# Sequence changes in a minibinder against an MntA-family antitoxin

The target is the MntA-family adenylyltransferase antitoxin of a type VII toxin-antitoxin system from unclassified *Pseudoalteromonas*; the sequence used may be a single domain of the protein.

Target sequence: MIEKEKIIVQCLREKIPTLTLVYLFGSRADGSNTTKSDYDVAILTSQPLDNYQRFTIAQELAIRLDCDVDLVDLRQASTVLKMQVASTGRLLFGEKIEDDTFSAAAYSMYAHLQEQRRDVVDAYIQGVKDE

Starting binder, a minibinder of 76 residues: SAAMALMAGVFIVMRRVKEEDPEYPEKQGKYTRVLDIFMKEADAAEPEEYPAVFERFARRIEAVLAAGPEEEPDLQ

Modelled complex:
């Protein structure tokens, strides 16, 4: 694990006692980054995290890393963003069972979203044909 | 549902390669590129096409698995 990734995990664990998962995602996870690229960091916690607290932690990380930091709260993330993190993210901290549980739920929620969109379109087309 | 079954299979395959490919950390970007191709194909497909979409996904995953980290897999 890279030195800056260790800094991320250490800072988050110290400031968030209920932290269960940390993922790196985006360009730093897929290797398309530059030395100036943002850190896209996603977290899951066992209790809700205050948005102001999350903002202040992201600012502290940005100072320590000398890079912009986007700190995503997975409790609040969209289905599409959860799926992106689960499928393309790299786990920096967390138990295997927590990672598997989050990821399985993300894949499942994404499948439901896509099915709902298809069902709405199909229902509209069928209604037009039945007129 | 057909979409749920499809995504369950994809999830299982993605977890298997993460655990079984010793070069996974170096190849993760290639595996996620295959997943991105799958998601675009599945979004455009009707449910009766899902077996063919999954077959292409599985073939592309095998190509990434067989390739070394410095090789470009054939994702056609």
């Amino acid at each position: 694990m890279i030195e800056k990734e260790k800094i991320i995990v250490q800072c988050l664990r110290e400031k968030i006692p209920t932290l269960t998962l940390v993922y790196l995602f985006g360009s730093r996870a897929d290797g398309s980054n530059t030395t100036k690229s943002d850190y896209d960091v996603a977290i899951l916690t066992s209790q809700p995290l205050d948005n102001y607290q999350r903002f202040t932690i992201a600012q502290e990380l940005a100072i320590r890393l000398d890079c912009d930091v986007d700190l995503v709260d997975l409790r609040q993330a969209s289905t599409v963003l959860k799926m992106q993190v689960a499928s393309t993210g790299r786990l920096l901290f967390g138990e295997k069972i927590e990672d598997d549980t989050f990821s399985a739920a993300a894949y499942s929620m994404y499948a439901h979203l896509q099915e709902q969109r298809r069902d709405v379109v199909d229902a509209y087309i069928q209604g037009v044909k039945d007129e | 549902s057909a979409a749920m079954a499809l995504m369950a299979g994809v999830f299982i395959v993605m977890r298997r390669v993460k655990e079984e490919d010793p070069e996974y950390p170096e190849k993760q970007g290639k595996y996620t590129r295959v997943l991105d191709i799958f998601m675009k194909e599945a979004d455009a497909a009707e449910p009766e096409e899902y077996p063919a979409v999954f077959e292409r996904f599985a073939r592309r995953i095998e190509a990434v698995l067989a390739a070394g980290p410095e090789e470009e897999p054939d994702l056609q």

## The site and the starting interface

The binder meets two helical stretches of the target. One runs through Met83 and Ser87 and ends near Thr88 and Gly89. The other begins with the acidic pair Asp99 and Asp100, continues through Ser103, Ala104, Tyr107, Tyr110 and Ala111, and finishes among the polar and charged residues His112, Gln114, Glu115 and Arg118. The surface is therefore acidic at one end, apolar and aromatic in the middle, and mixed in charge at the other end.

In the starting design, binder helix 1 supplies Met4, Met7 and Phe11 to the second stretch, while Arg15 and Lys18 form salt bridges with the acidic pair. Binder helix 2 places Thr32, Leu35 and Met39 near the first stretch. Helix 3 carries none of the listed contacts.

Structures and outcomes alike are computed; no experiment supports them. Each variant is compared with the template, meaning the best design so far.

## E62K

The mutation E62K reverses a charge on binder helix 3, where Glu62 has no steady contact with the target. The variant is predicted to bind more weakly, so the template stays unchanged. The model does not place Lys62 reliably against the target, and since Glu62 touches nothing there, the contacts do not explain the loss.

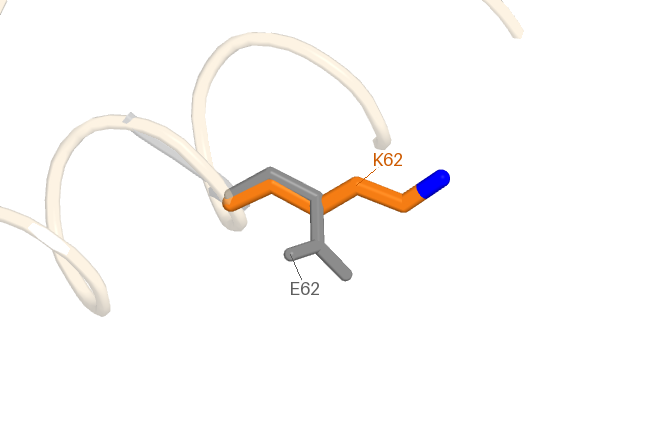
Close-up of E62K laid onto the template's pose, with the old side chain in gray and the new one in orange; target residues are blue in these views, but none is close enough to be drawn here. The close-ups each come from a single predicted structure, whose polar contacts are dashed; only those that persist from model to model count as bonds in the text.

## R16K

Arg16 lies on binder helix 1 but makes no steady contact with the target. R16K keeps its positive charge on a different side chain. In silico the variant performs about as well as the template, which is retained. Lys16 also makes no steady contact, and a like-for-like charge away from the interface would be expected to matter little.

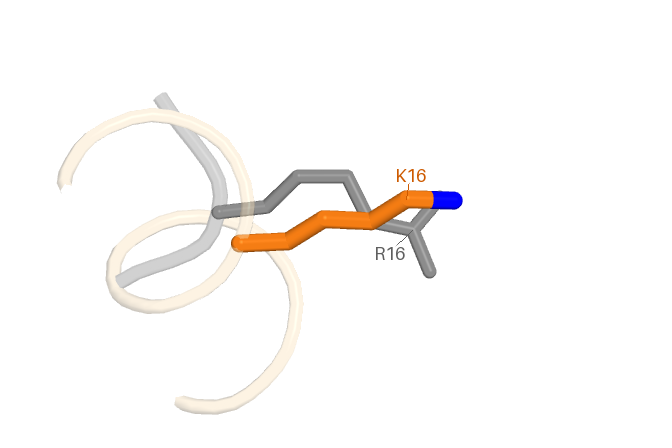
Close-up of R16K; no target residue is close enough to be drawn.

## E46W

Glu46, in the loop after binder helix 2, forms a salt bridge with target Arg118. E46W replaces this acid with a large aromatic residue. Predicted affinity is about the same, and the template is kept. Trp46 now lies against Arg118 and Val121, while Ala3, Met4 and Met7 gain contacts with Ala111, Ser108 and Tyr110 respectively. The new contacts may roughly offset the lost salt bridge.

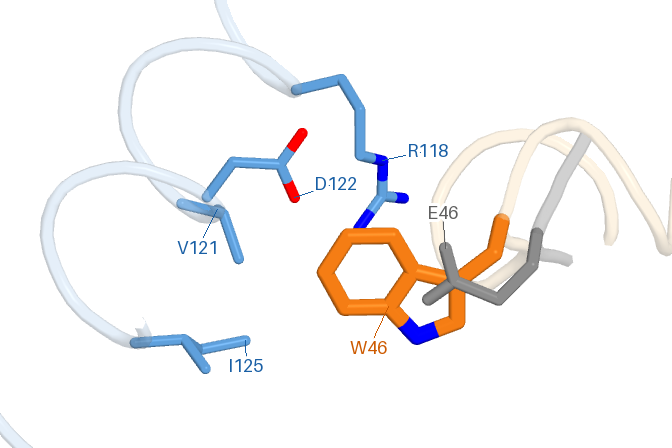
Close-up of E46W with target residues Arg118, Val121, Asp122 and Ile125.

## M4Q/A42V

Two mutations come together here. Met4, on binder helix 1, rests against target His112, and M4Q makes it polar. Ala42, on binder helix 2, only grazes Arg118, and A42V enlarges it. The double variant outperforms the template in silico by a plain margin and becomes the new template.

The Gln4 side chain hydrogen-bonds to the backbone of Ser108 and to the side chains of Ser108 and His112, and also touches Ala111. Val42 reaches Tyr110 and Gln114. Elsewhere, Ala3 gains Ala111, Met7 gains Tyr110 and Val10 gains Tyr107, while the backbone hydrogen bond from Ala45 to Arg118 disappears. A polar side chain plausibly suits the Ser108 and His112 region better than methionine does, but the two mutations are not separated.

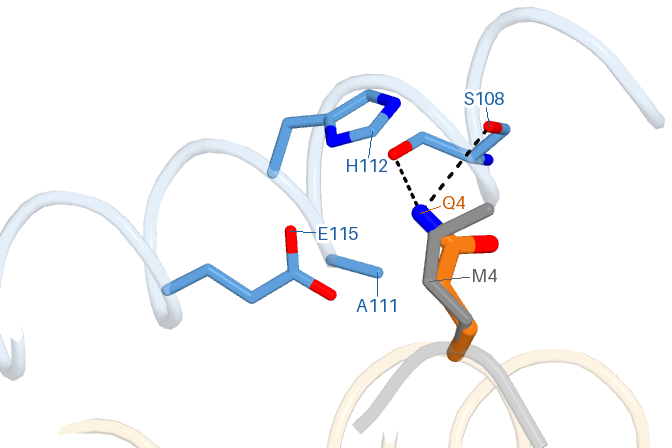
Close-up of M4Q with target residues Ser108, Ala111, His112 and Glu115.

## T32S

Thr32, on binder helix 2, sits against target Thr88. T32S removes one methyl group and keeps the hydroxyl. The variant is predicted to bind about as tightly as the template, which does not change. Ser32 still touches Thr88, so the lost methyl group probably contributes little.

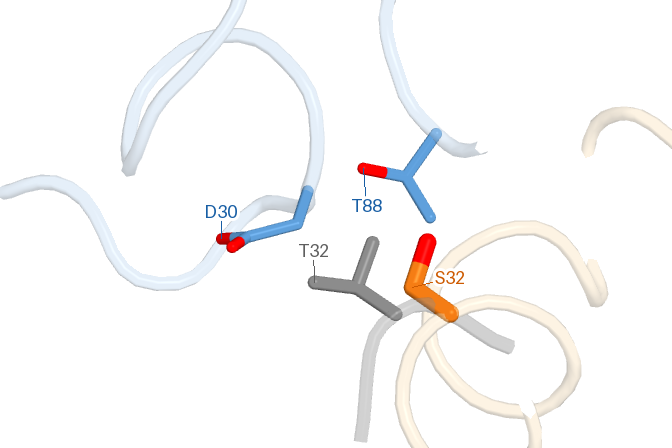
Close-up of T32S with target residues Asp30 and Thr88.

## F11R

Phe11, near the middle of binder helix 1, lies against target Ser103, Ala104 and Tyr107. F11R exchanges its aromatic ring for a long, charged chain. The variant is expected to reduce affinity severely, and the template is retained. No reliable placement emerges for Arg11. A likely reason is the loss of an apolar, aromatic side chain beside Ala104 and Tyr107.

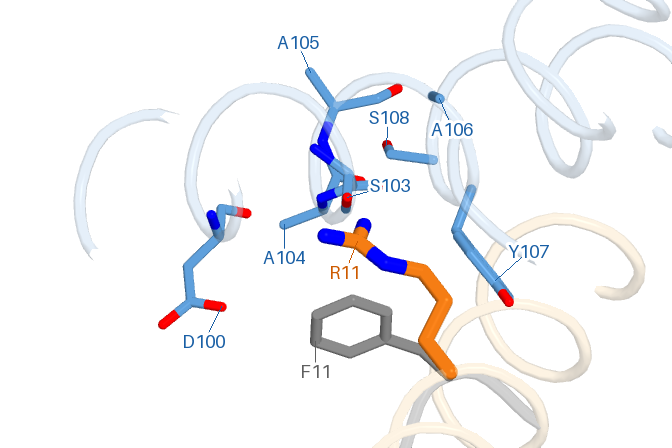
Close-up of F11R laid onto the template's pose, with target residues including Asp100, Ser103, Ala104 and Tyr107.

## Q4A/R15K

This variant changes both ends of binder helix 1. Q4A removes the side chain that hydrogen-bonds around Ser108 and His112, and R15K replaces an arginine that forms salt bridges with Asp99 and Asp100. Together they are predicted to bind more weakly, and the template stands. The modelled complex is too uncertain to assign contacts to either new residue. Losing the polar group at position 4 may contribute, but this pair cannot show which mutation matters.

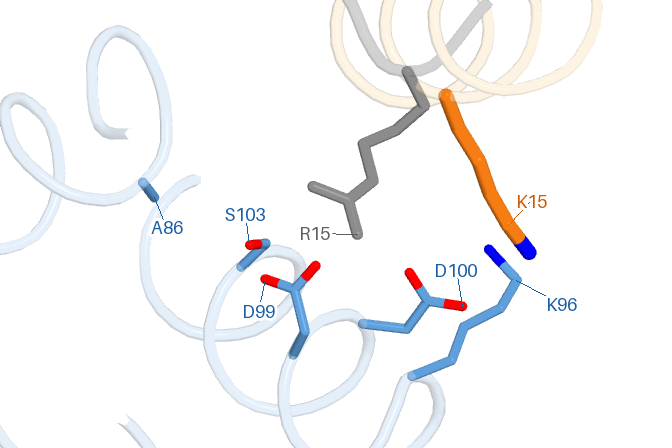
Close-up of R15K with target residues Ala86, Lys96, Asp99, Asp100 and Ser103.

## M7I

Met7, on binder helix 1, contacts target Met83, Tyr107, Tyr110 and Ala111. M7I substitutes another uncharged, apolar side chain, branched where methionine is linear. The variant underperforms the template in silico by a wide margin and is not carried forward. Ile7 has no dependable modelled position. Charge and polarity cannot account for the drop; a difference in shape might, but the contacts do not settle it.

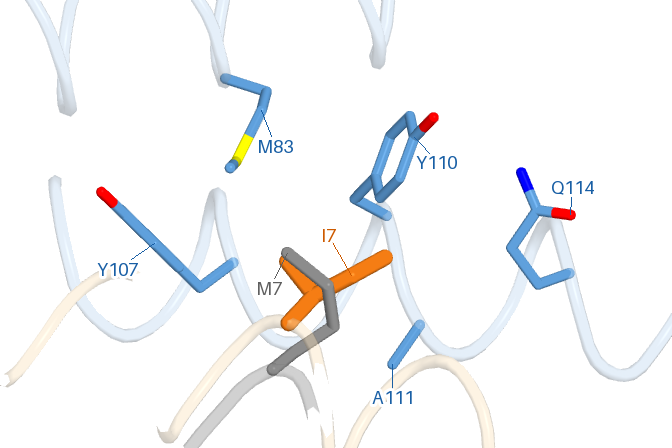
Close-up of M7I laid onto the template's pose, with target residues Met83, Tyr107, Tyr110, Ala111 and Gln114.

## I12A/R15K

R15K returns with a different partner. Ile12 has no steady contact with the target, and I12A shortens it; Arg15 again bridges Asp99 and Asp100. This variant is expected to leave affinity about the same, and the template remains in place. Ala12 also stays clear of the target. Lys15 keeps a salt bridge with Asp100 but comes near the like charge of Lys96. Retaining a positive charge beside the acidic pair probably preserves much of the interaction.

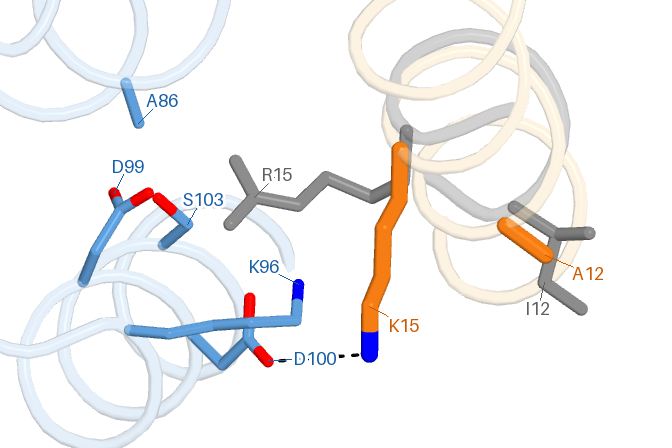
Close-up of R15K and I12A with target residues Ala86, Lys96, Asp99, Asp100 and Ser103.

## K18F

In the template, the side chain of Lys18 on binder helix 1 hydrogen-bonds to the backbone of target Ala86. K18F replaces its amine with an aromatic ring. Predicted binding is far weaker, so the template is unchanged. Phe18 cannot be placed with confidence. Phenylalanine cannot make the lysine's hydrogen bond or supply its positive charge, which is a plausible cause.

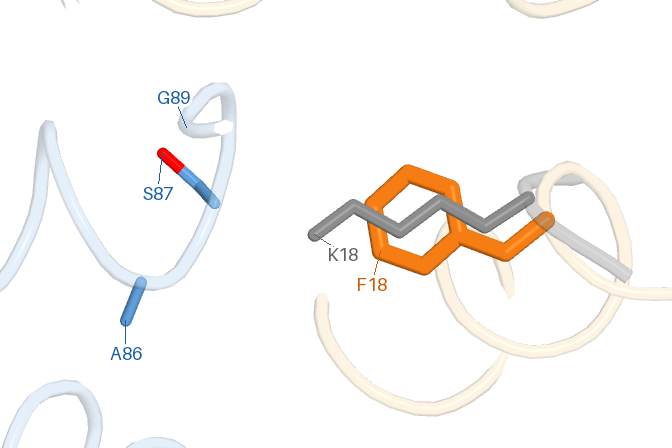
Close-up of K18F laid onto the template's pose, with target residues Ala86, Ser87 and Gly89.

## M7R/E46A

M7R puts a positive charge where Met7 touches Met83, Tyr107, Tyr110 and Ala111. E46A trims a loop residue that has no steady target contact in this template. The variant is predicted to bind far more weakly, and the template is kept. Neither new residue has a trustworthy position in the model. Charge within an apolar and aromatic patch is the likelier problem, although the pair does not isolate it.

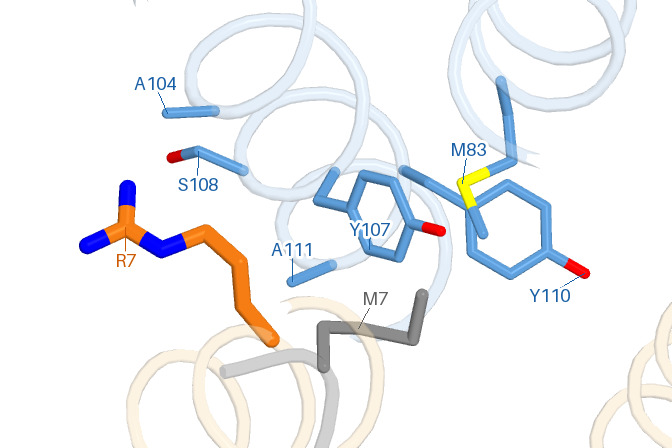
Close-up of M7R laid onto the template's pose, with target residues including Met83, Tyr107, Tyr110 and Ala111.

## F11M

Phe11 still lies against Ser103, Ala104 and Tyr107. F11M keeps the position apolar but removes the ring. In silico, the variant falls far below the template, which stays as it is. Met11 is not confidently placed. Because methionine is also apolar, the result suggests that the aromatic ring itself matters here.

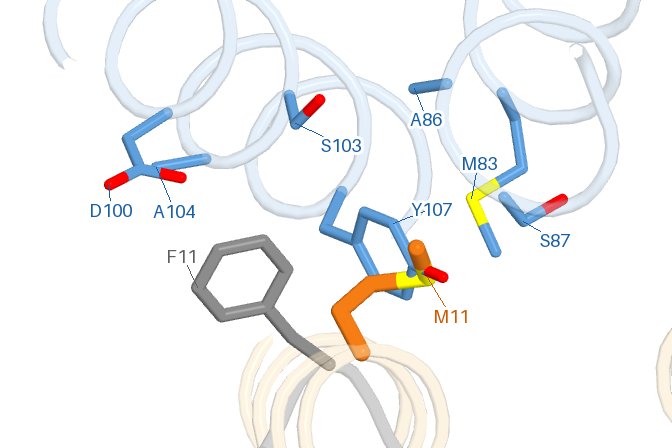
Close-up of F11M laid onto the template's pose, with target residues including Met83, Ser103, Ala104 and Tyr107.

## I61M

Ile61 is on binder helix 3, with no steady contact with the target. I61M exchanges one apolar side chain for a more flexible one. The variant is predicted to bind more tightly, a plain gain, and becomes the new template. Met61 does not touch the target either. The only new contact is between Leu35, on binder helix 2, and target Met83. An indirect effect through the binder is possible, but the contacts do not establish one.

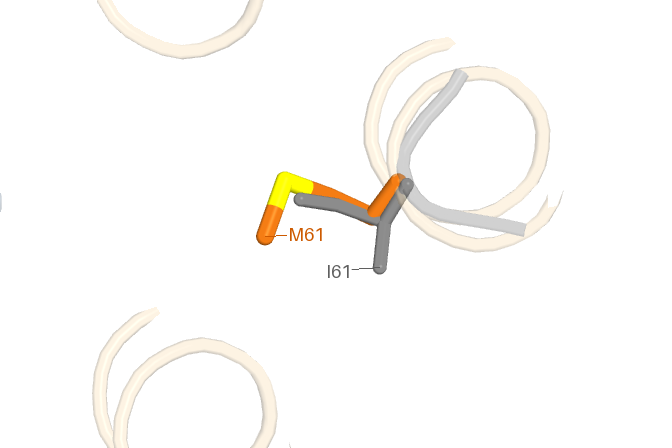
Close-up of I61M; no target residue is close enough to be drawn.

## Q4K/F11E

Q4K replaces the glutamine that hydrogen-bonds around Ser108 and His112 with a charged lysine, and F11E replaces the ring beside Ser103, Ala104 and Tyr107 with an acid. The variant is expected to reduce affinity drastically, and the template is retained. Neither side chain settles into a credible modelled position. Loss of the ring at position 11 is a likely contributor, though the effect of Q4K remains unseparated.

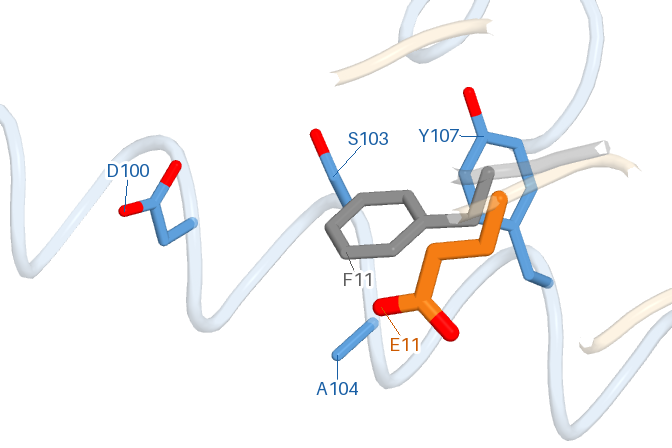
Close-up of F11E with target residues Asp100, Ser103, Ala104 and Tyr107.

## F11R in the I61M background

F11R is tested again, now in a template that contains Met61. Phe11 has the same three neighbors as before: Ser103, Ala104 and Tyr107. The variant again underperforms by a large margin in silico, leaving the template unchanged. Arg11 still lacks a dependable placement, so the change on helix 3 does not make this charge tolerable. The missing apolar ring remains the simplest explanation.

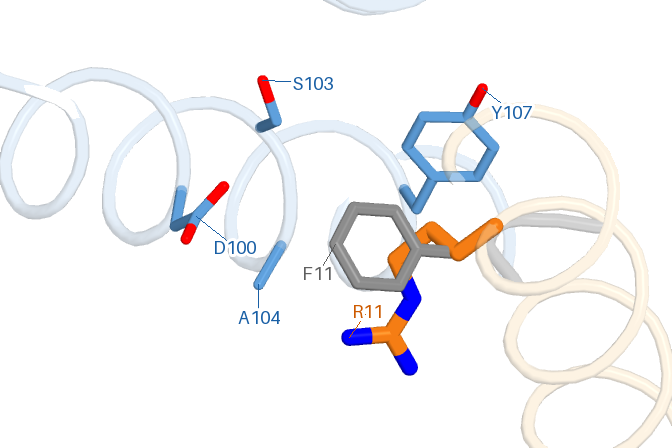
Close-up of F11R laid onto the template's pose, with target residues Asp100, Ser103, Ala104 and Tyr107.

## M14F

Met14, on binder helix 1, touches target Ser87. M14F introduces a broader, aromatic side chain. The variant is predicted to bind far more tightly and becomes the new template.

Phe14 contacts both Ser87 and Thr88. Nearby, the Lys18 side chain gains a hydrogen bond to the backbone of Gly89, and Tyr24 gains one to the backbone of Thr88 as well as contact with Arg90. Some contacts are lost: Phe11 with Ala104, Thr32 with Thr88, and Val42 with Tyr110. The larger ring probably covers the end of this target helix better, with the neighboring gains outweighing the losses.

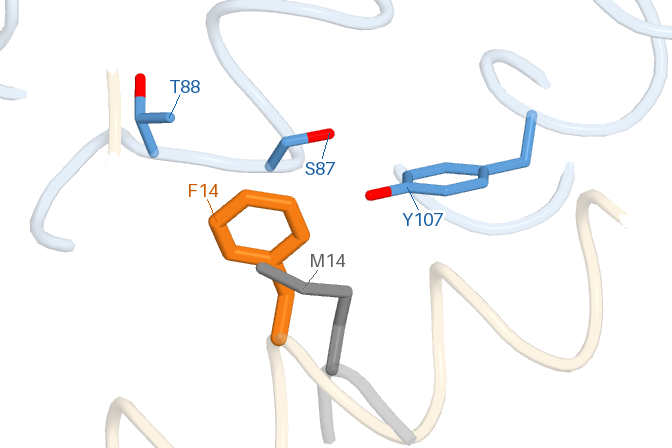
Close-up of M14F with target residues Ser87, Thr88 and Tyr107.

## F14S/R15F

F14S replaces the ring over Ser87 and Thr88 with a small polar group. R15F removes the arginine that forms salt bridges with Asp99 and Asp100 and hydrogen-bonds to Ser103. Predicted affinity falls sharply, and the template is kept.

Ser14 has only a marginal contact with Tyr107, and Phe15 only marginal ones with Lys96 and Asp100. Lys18 also loses its hydrogen bonds to the backbone of Ala86, Ser87 and Gly89. Phe11 regains Ala104, Thr32 regains Thr88, and the Gln28 side chain bonds to the backbone of Gly89, evidently without compensating. Lost apolar cover and lost positive charge both fit the result, but their shares are unknown.

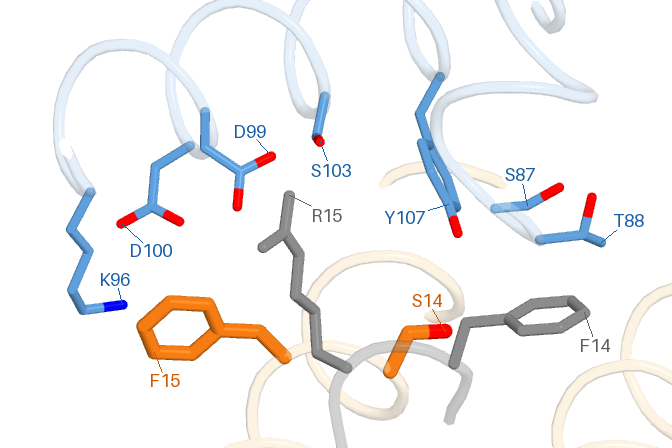
Close-up of R15F and F14S with target residues including Ser87, Thr88, Asp99, Asp100 and Ser103.

## L35A/M39L

Both mutations fall on binder helix 2. Leu35 contacts Met83, Gln84, Ser87 and Thr88; L35A shortens it. Met39 contacts Met83, Gln84 and Tyr110; M39L changes its shape while keeping it apolar. The variant is predicted to bind far more weakly, so the template holds.

Ala35 keeps only Ser87 and Thr88, and Leu39 loses Gln84. Phe14 loses both of its contacts, and Lys18 exchanges its bond to the backbone of Ala86 for a salt bridge with Asp99. Phe11 regains Ala104, and Glu19 pairs with Lys96. The smaller side chain at position 35 probably leaves part of the surface uncovered, though M39L may share in the loss.

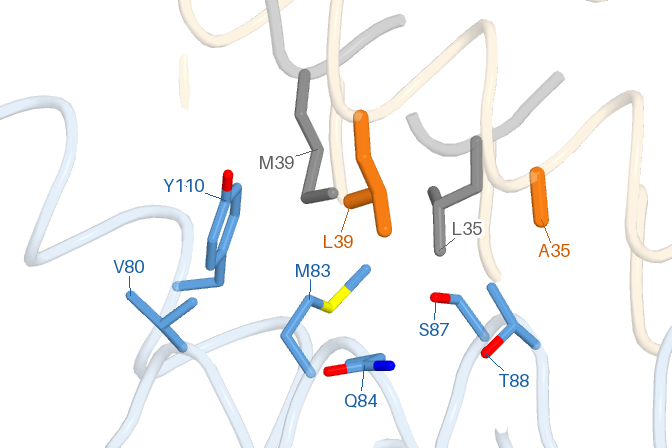
Close-up of M39L and L35A with target residues including Met83, Gln84, Ser87, Thr88 and Tyr110.

## L35K

L35K acts alone on the leucine that touches Met83, Gln84, Ser87 and Thr88, exchanging an apolar side chain for a charged one. The variant is expected to reduce affinity greatly, and the template is not replaced. Lys35 retains only Thr88. The Lys18 bond to the backbone of Gly89 and both Tyr24 contacts also vanish, despite gains by Phe11, Glu19 and Thr32. A charged chain is probably a poor substitute for leucine beside Met83.

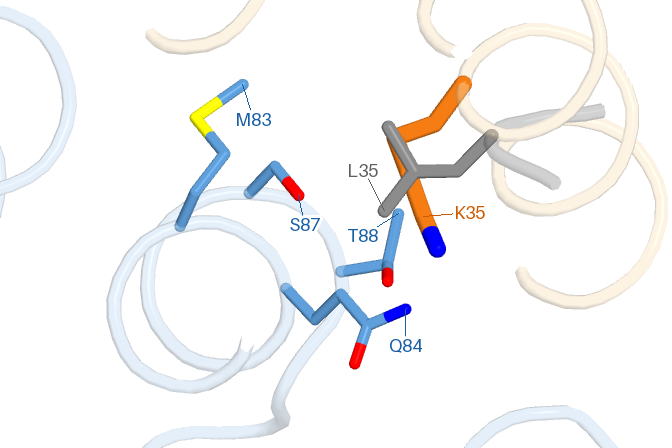
Close-up of L35K with target residues Met83, Gln84, Ser87 and Thr88.

## The final design

The best design overall is the M14F variant, which combines M4Q, A42V, I61M and M14F. It is predicted to bind far more tightly than the starting design.

Final binder sequence: SAAQALMAGVFIVFRRVKEEDPEYPEKQGKYTRVLDIFMKEVDAAEPEEYPAVFERFARRMEAVLAAGPEEEPDLQ

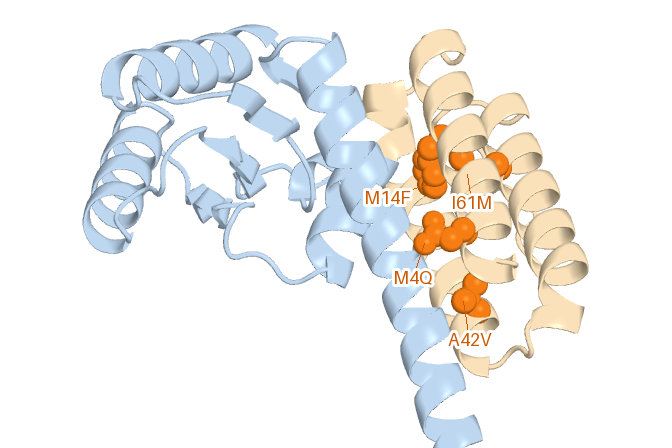
The whole final complex, with the target in pale blue, the binder in pale orange and the side chains that differ from the starting design as orange spheres.

## What this target wants from a binder

The predictions favor an apolar core flanked by well-placed polar and positive groups. On binder helix 1, position 11 calls for phenylalanine: arginine and methionine each fail alone, and glutamate fails as part of a pair. Position 7 favors methionine over isoleucine, while arginine there fares badly in a double variant. At position 14, phenylalanine is strongly preferred to methionine over Ser87 and Thr88; serine appears only in a poor pair.

On binder helix 2, position 35 needs an apolar side chain large enough to span Met83 to Thr88. Lysine fails there alone, and alanine fails alongside M39L, so the preference at position 39 remains open.

Around this core, the predictions favor lysine at position 18, where its side chain reaches the backbone at Ala86, Ser87 and Gly89. Position 15 suits a positive charge facing Asp99 and Asp100. Lysine there is tolerated with I12A but not with Q4A, which hints that glutamine at position 4 is worth keeping near Ser108, without proving it.

Positions 12, 16 and 32 tolerate the conservative changes tried, and position 46 accepts tryptophan in the starting design. Distance from the target is no guarantee of neutrality, however: on helix 3, E62K is unfavorable and I61M favorable, for reasons the contacts do not reveal. Above all, the predictions advise against placing charge in the apolar center or trimming the side chains that cover it.